# Nanobody edits at a helical site on an antibiotic biosynthesis monooxygenase

The target, an antibiotic biosynthesis monooxygenase from the Bacteroidota/Chlorobiota group: MPKPLIRIVTMTFRPECAAAFVQLFDSVSDRIRRSPGCRHLTLLRDVDHPARFTTYSVWDSQDHLDDYRATTLFETTWKETKSMFAEPPVATSYVVERSDGAITSNQPLAGT

The starting nanobody (VHH): EVQLVESGGGLVQAGGSLRLSCVASGIIVSKSLIAWYRQPPGNERDWVATIYRDATAYADSVKGRFTVSRDNAKNTLYLQMNSLEPEDTATYYCWDLKEKIWGQGTLVTVSS

Here is the predicted structure of the unmutated complex.
């Protein structure tokens, strides 16, 4: 049984762009969450750096993540997001080594 | 081609108010990240405020005194400046993130 993939992307924005990034994320997050194989999508803000955000997403496989990253949705969103960076982003993928199973469960969709 | 034209600058006494306009052509302001910057005499340009879709953000020095807004029908942004202080004296510019285009600026002088 293939293990789910966890994708963690940390982005540091220029201060003038931080609120704009959150608005952009809100405008696309539902479509990203509904991508084939996407189980979970959360946006985190660094408590010590208010313009630093991390996306935490869970995918059925690397292939599902790769397919999402090849979509027009990803291409247009990322191009706009890149223009707002103060520093290069850091992205890492993981498989779960140990957990109680909650981290890979499907996230309930908003309004359902 | 993209153009940004600022207007509404002038001389005002401390405690006064002023509204700046930024008329855009070649871009749609409702779909753009546009920011106000200011350049005090002899200094670098400082970020003042940003508007992106429904999100706004302000530099700490202007929070509560300045308000950014737009009129989509006129393709125009506004900067409402209240409770003006001598430290607000600067040339004010609008700036478009995507095209990296500046306007020509409008001078605001706040006298004590």
């Amino acid at each position: 049984m293939p293990k789910p993939l966890i994708r963690i992307v940390t982005m540091t924005f220029r201060p003038e762009c931080a609120a704009a990034f959150v608005q952009l994320f809100d405008s696309v997050s539902d479509r990203i969450r509904r991508s084939p194989g996407c189980r979970h999508l959360t946006l985190l803000r660094d408590v010590d750096h208010p313009a630093r955000f991390t996306t935490y997403s869970v995918w059925d496989s690397q292939d599902h993540l790769d397919d999402y990253r090849a979509t027009t949705l990803f291409e247009t969103t990322w191009k706009e997001t890149k223009s707002m960076f103060a520093e290069p982003p850091v992205a890492t993928s993981y498989v779960v080594e140990r957990s109680d199973g909650a981290i890979t469960s499907n996230q309930p969709l908003a309004g359902t | 081609e993209v153009q940004l034209v600022e207007s509404g600058g002038g001389l005002v006494q401390a405690g006064g108010s002023l509204r700046l306009s930024c008329v855009a052509s070649g871009i749609i302001v409702s779909k753009s990240l546009i920011a106000w910057y200011r350049q005090p005499p002899g200094n670098e340009r400082d970020w003042v405020a940003t508007i992106y879709r429904d999100a706004t953000a302000y530099a700490d020095s202007v929070k509560g005194r300045f308000t950014v807004s737009r009129d989509n029908a006129k393709n125009t942004l506004y900067l409402q400046m209240n409770s003006l202080e001598p430290e607000d004296t600067a040339t004010y510019y609008c700036w478009d993130l995507k095209e990296k285009i500046w306007g020509q600026g409008t001078l605001v002088t706040v006298s004590s």

The site comprises target loop residue R14 and helical residues P15, E16, C17, A19, A20, Q23, L24, E80, S83 and M84. Numbering runs sequentially along each chain rather than following an antibody scheme. All structures here are computed, and every effect on binding is a prediction, not a measurement. Each mutant is built on the best design so far, beginning with a nanobody that has no reliable placement on the target.

## CDR1 and CDR3

The I34→M mutant is predicted to bind worse than the starting design and is dropped. It replaces a branched CDR1 side chain with a more flexible one. Neither design docks convincingly, so no contact explains the difference.

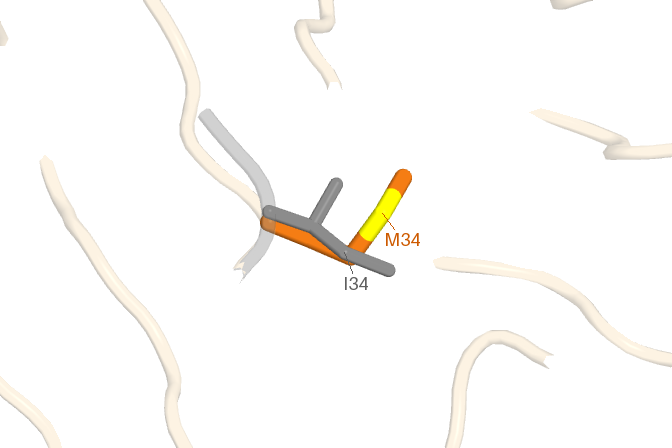
I34→M, with no target residue near enough to draw; close-ups show the old side chain in gray, the new one in orange and target residues in blue. Here and below, any dashes link polar atoms that lie close in one sampled model; the text follows the consensus of the predictions, so the two can differ.

Computed against the starting design, L97→T is negative for binding. This CDR3 position becomes smaller and more polar, but the placement remains uncertain and the cause is unclear. Leucine stays.

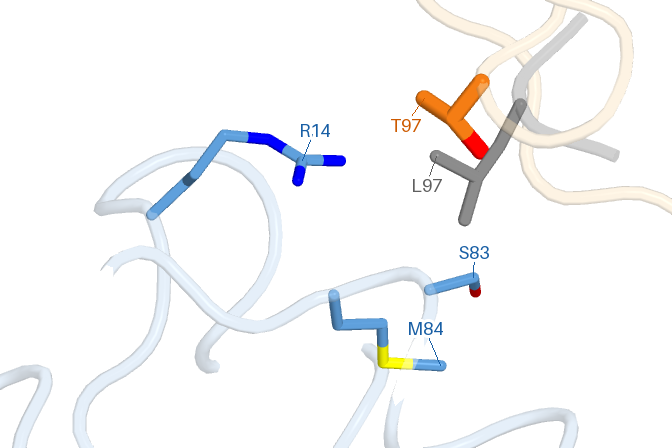
L97→T with target R14, S83 and M84.

## The CDR2 loop

Should A57→D be made, recognition of the target is expected to improve. The nanobody now takes up a defined position, with its D57 against target A19. Aspartate has no charged partner there, so its extra reach may matter more than its charge. The edit is carried forward.

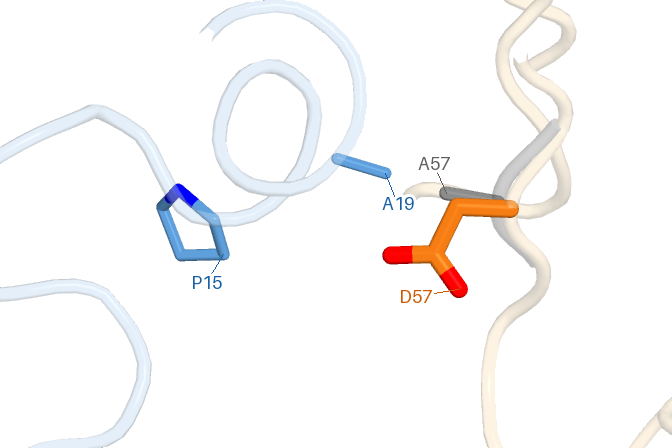
A57→D with target P15 and A19.

When K31→E + A55→F + D57→F is introduced, predicted binding improves greatly, and all three edits are kept. Binder F57 covers target A19, A20 and Q23, whereas aspartate reaches only A19. Alanines leave a shallow, nonpolar patch on a helix, which plausibly suits a flat ring. Binder F55 lies against target Q23, giving up the A19 contact and the backbone hydrogen bond to Q23 that A55 makes. Position 31, in CDR1, has no lasting contact with either side chain.

Elsewhere, binder A35 and Y37 gain packing on target E16, and binder Y52 on Q23. Binder T50 loses its packing on E16, and D54 its backbone hydrogen bond to Q23. The gain cannot be divided among the three edits.

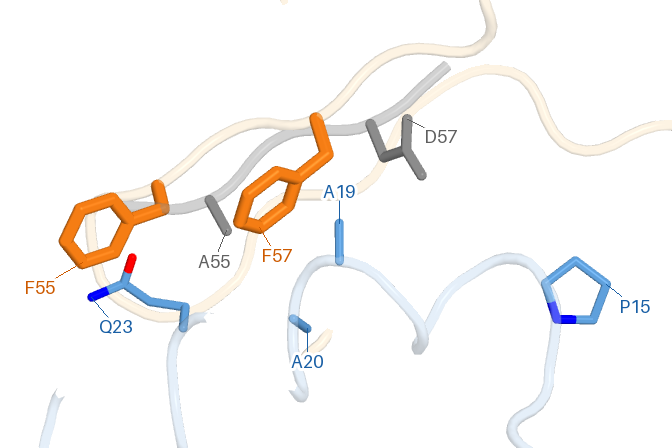
D57→F and A55→F with target P15, A19, A20 and Q23.

The Y52→W mutant is predicted to bind better and becomes the best design so far. Tyrosine already touches target A20, Q23, E80 and M84 and hydrogen-bonds to E80. Tryptophan preserves all of this and also reaches L24, probably because its indole offers more nonpolar surface while still carrying a hydrogen-bond donor. The gain comes despite the loss of a hydrogen bond from binder R53 to target S27 and of packing between binder L97 and target S83.

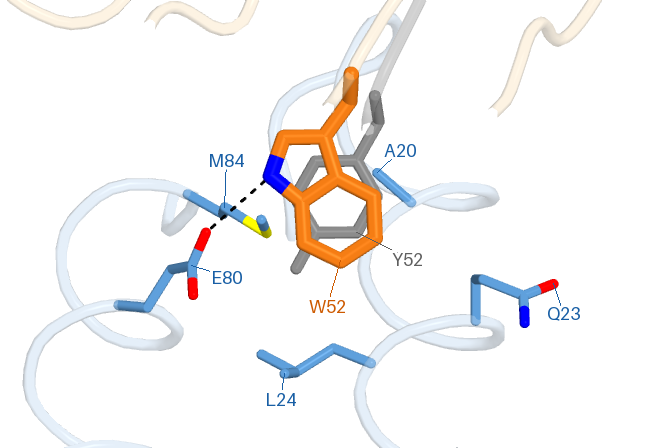
Y52→W with target A20, Q23, L24, E80 and M84.

## CDR2 and the contacts around target C17

Computed against the best design so far, L33→F + F55→T + F57→Q is strongly negative for binding and is discarded. Beforehand, CDR1 residue L33 rests on target C17 and the two phenylalanines cover the A19–Q23 stretch; afterward, no reliable complex emerges. Either crowding at position 33 or the loss of the two rings could be responsible.

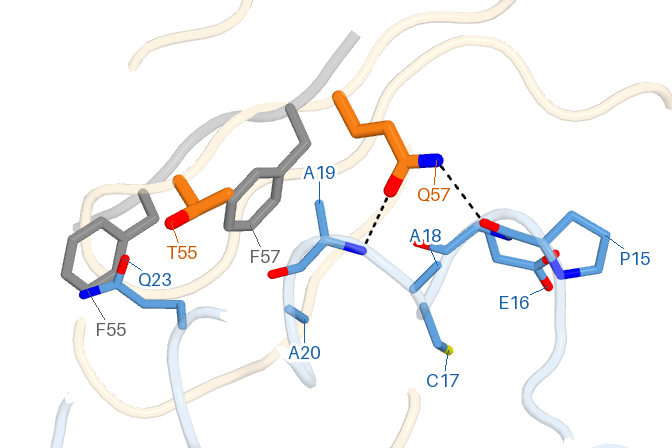
F57→Q and F55→T with target P15 through A20 and Q23.

Should L33→N + F57→I + L97→M be made, recognition is expected to deteriorate sharply. The nanobody docks differently: its N33 hydrogen-bonds to target Q23 instead of touching C17, and its I57 moves to target P15, P50 and A51. Binder M97 has no persistent partner, whereas L97 lies against target C17 and M84. The new contacts evidently do not replace the old ones, and none of the edits is kept.

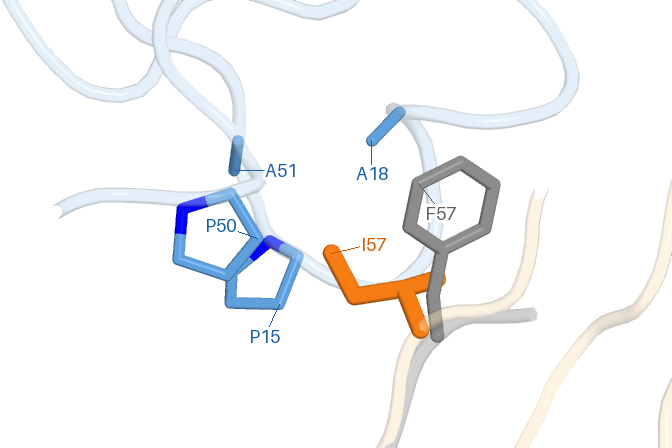
F57→I with target P15, A18, P50 and A51, the old binder laid onto the new pose.

## CDR2 and the surface around target E80

When W52→I is introduced, predicted binding is greatly weakened, so tryptophan stays. The mutant has no dependable placement. Isoleucine is nonpolar, but it is probably too short to span target A20, Q23, L24 and M84, and its side chain cannot hydrogen-bond to E80.

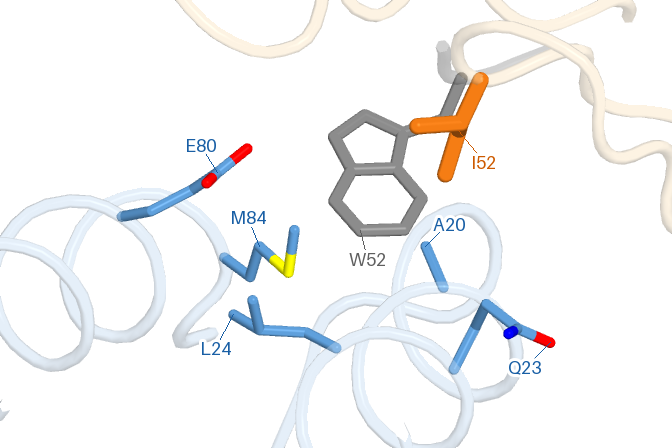
W52→I with target A20, Q23, L24, E80 and M84, the mutant laid onto the earlier pose.

The W52→R + F57→L + L97→I mutant is predicted to bind far worse and is dropped. Arginine could in principle pair with target E80, but no convincing complex forms. The edits remove two broad rings and reshape the residue that meets target C17 and M84, so their separate costs are unknown.

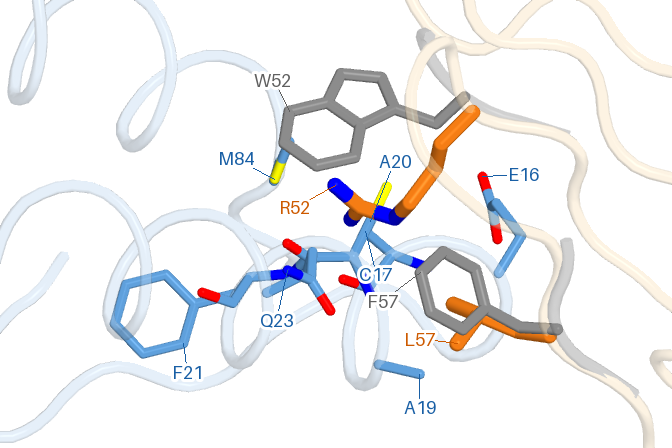
W52→R and F57→L with target E16, C17, A19, A20, F21, Q23 and M84, the mutant laid onto the earlier pose.

Computed against the best design so far, R53→S is strongly negative for binding. Binder R53 forms a salt bridge with target E80, while the serine mutant cannot be placed with confidence. Serine is short and neutral, which suggests that the charge pair helps fix CDR2 in position. Arginine is retained.

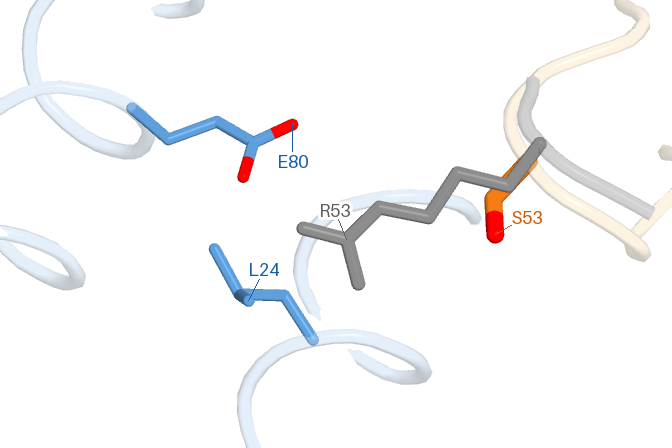
R53→S with target L24 and E80, the mutant laid onto the earlier pose.

## The nonpolar contacts of CDR1 and CDR2

Should L33→M be made, recognition is expected to deteriorate sharply. Methionine keeps the contact with target C17 and adds one with M84, so the contacts do not explain the result. Touching more residues is no guarantee of a better design, and leucine stays.

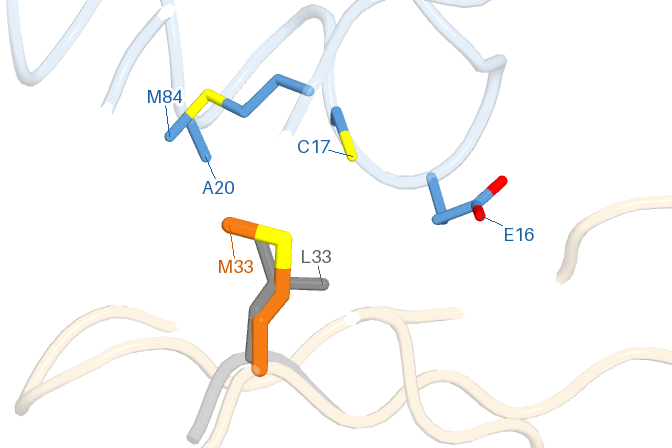
L33→M with target E16, C17, A20 and M84.

When F57→N is introduced, predicted binding is greatly weakened, and the edit is rejected. Asparagine still touches target A19 but loses A20 and Q23, much like the earlier aspartate. Binder T50 gains packing on target E16 and binder L97 on S83, without making up the difference. A small polar side chain appears to leave too much of the helix uncovered.

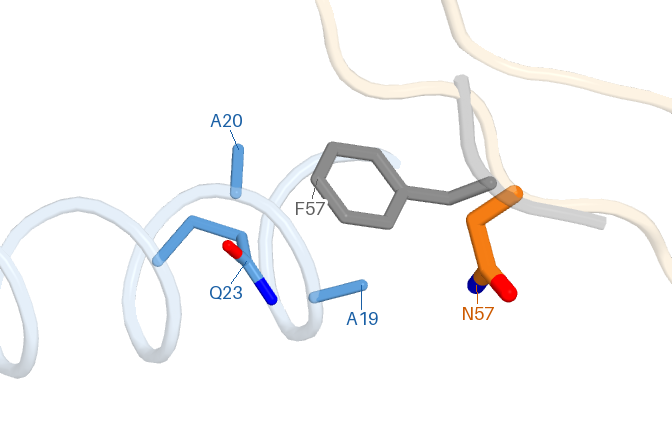
F57→N with target A19, A20 and Q23.

The W52→N mutant is predicted to bind far worse and is dropped. The contacts of tryptophan give way to an unresolved placement. Asparagine can donate a hydrogen bond but has little packing surface; taken with isoleucine, this suggests that neither polarity nor nonpolar character suffices without a large ring.

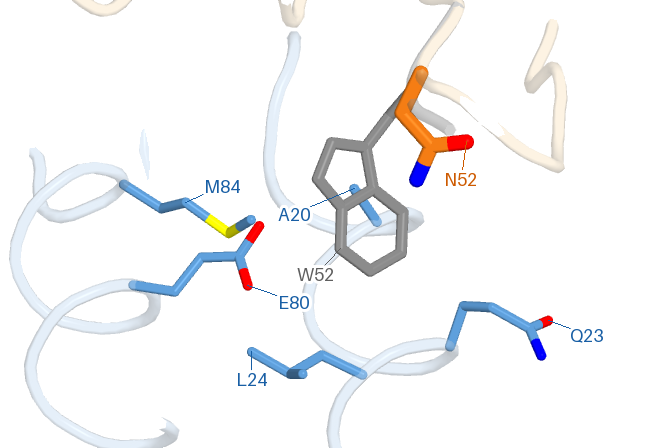
W52→N with target A20, Q23, L24, E80 and M84, the mutant laid onto the earlier pose.

## Aromatic contacts along target R14 to Q23

Computed against the best design so far, F55→M + F57→Y + W95→Y is strongly negative for binding and is not kept. Besides altering both CDR2 phenylalanines, it replaces CDR3 residue W95, which lies against target R14 and E16 and hydrogen-bonds to E16. The mutant finds no reliable position, and no single edit can be blamed from this result.

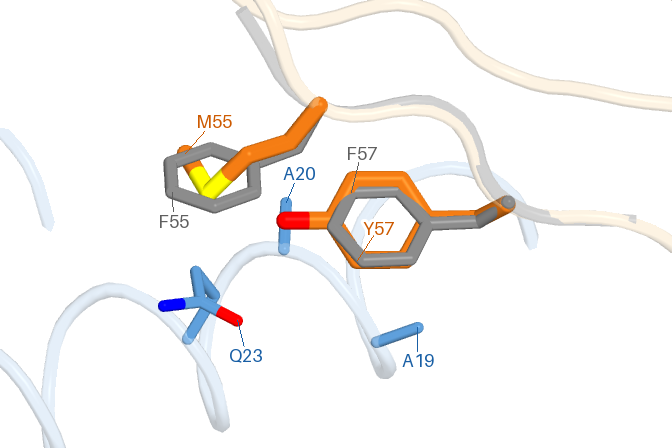
F57→Y and F55→M with target A19, A20 and Q23, the mutant laid onto the earlier pose.

Should F57→Y be made alone, recognition is expected to deteriorate sharply. One added hydroxyl leaves the docking uncertain, so aromatic character by itself is insufficient over target A19, A20 and Q23. The hydroxyl may lack room or a polar partner. Phenylalanine stays.

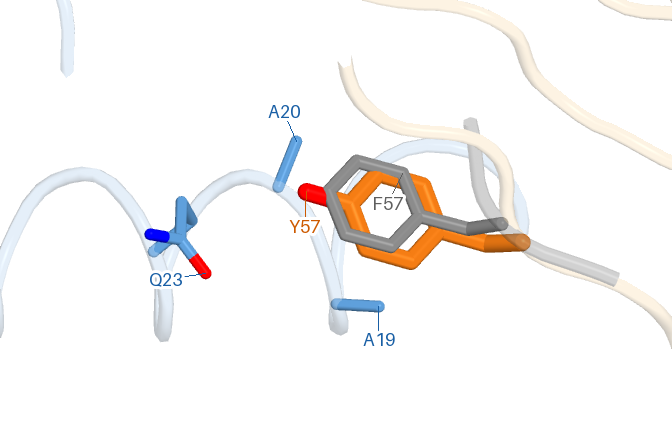
F57→Y with target A19, A20 and Q23.

When F57→I is introduced alone, predicted binding is greatly weakened, and the edit is set aside. Again no dependable complex forms. Isoleucine is nonpolar, but its short, branched shape probably cannot lie across the three target residues as the phenyl ring does.

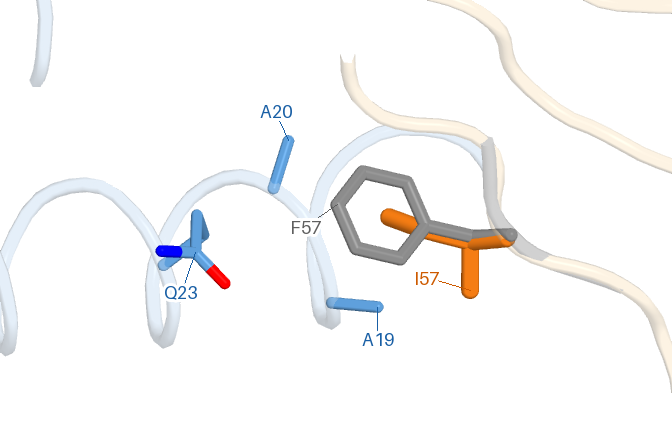
F57→I with target A19, A20 and Q23, the mutant laid onto the earlier pose.

The R53→D + F55→Y + K100→R mutant is predicted to bind far worse and is dropped. Its placement is unresolved. Aspartate replaces the salt-bridge partner of target E80 with a like charge, a plausible cause given the serine result. The edits at binder F55, which meets target Q23, and CDR3 residue K100, which only grazes target S83, cannot be judged separately.

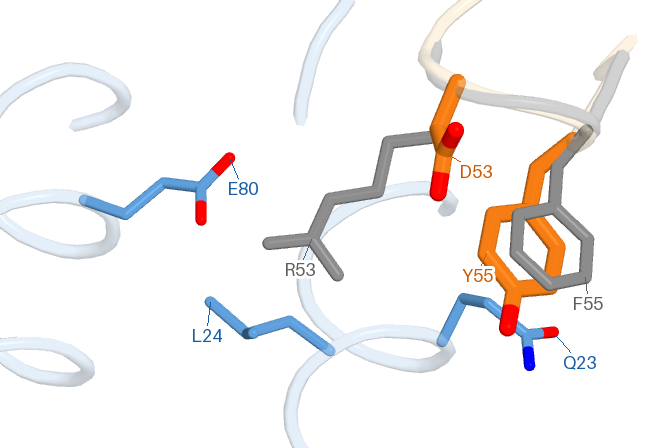
F55→Y and R53→D with target Q23, L24 and E80, the mutant laid onto the earlier pose.

Computed against the best design so far, W95→F is strongly negative for binding, so tryptophan remains. The mutant does not dock convincingly. Phenylalanine lacks the ring NH that can donate to target E16 and offers less surface to R14 and E16; either loss could matter.

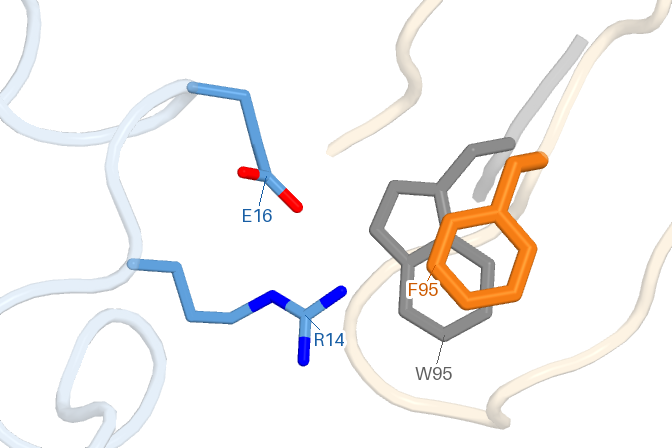
W95→F with target R14 and E16, the mutant laid onto the earlier pose.

## The whole interface

The best design overall carries K31→E + Y52→W + A55→F + A57→F. It is predicted to bind far better than the start, with a confidently modeled interface.

Its sequence: EVQLVESGGGLVQAGGSLRLSCVASGIIVSESLIAWYRQPPGNERDWVATIWRDFTFYADSVKGRFTVSRDNAKNTLYLQMNSLEPEDTATYYCWDLKEKIWGQGTLVTVSS

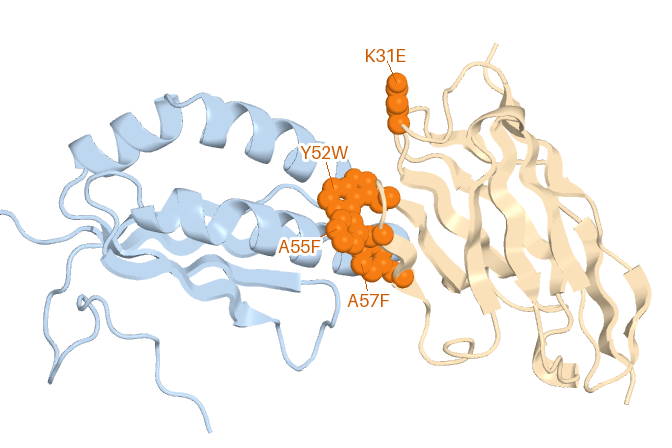
The final complex, with the target in pale blue, the binder in pale orange and side chains that differ from the start as orange spheres.

The predictions favor a CDR2 that covers the target's helical surface with rings and pairs with E80. Binder position 52 does best with tryptophan, which spans target A20, Q23, L24 and M84 and hydrogen-bonds to E80, beside an arginine at 53 that forms the salt bridge. Position 57 favors phenylalanine over target A19, A20 and Q23. Binder F55 also meets Q23, although neither it nor E31 is tested alone.

Target E16 is the other focus. It receives hydrogen bonds from binder W95 and framework Y37, and its backbone bonds to binder T50. Binder A35 and framework W47 pack around it, with W47 also reaching target P15. Of these, only W95 is varied, and the models prefer its indole. Leucines at binder positions 33 and 97 cover target C17, with L97 extending to M84.

The predictions argue against shrinking either tryptophan at 52 or 95, removing the positive charge at 53, or placing a small polar or branched side chain at 57. Even the conservative edits F57→Y and L33→M carry large predicted costs, so this site appears to require a close match in shape as well as chemistry.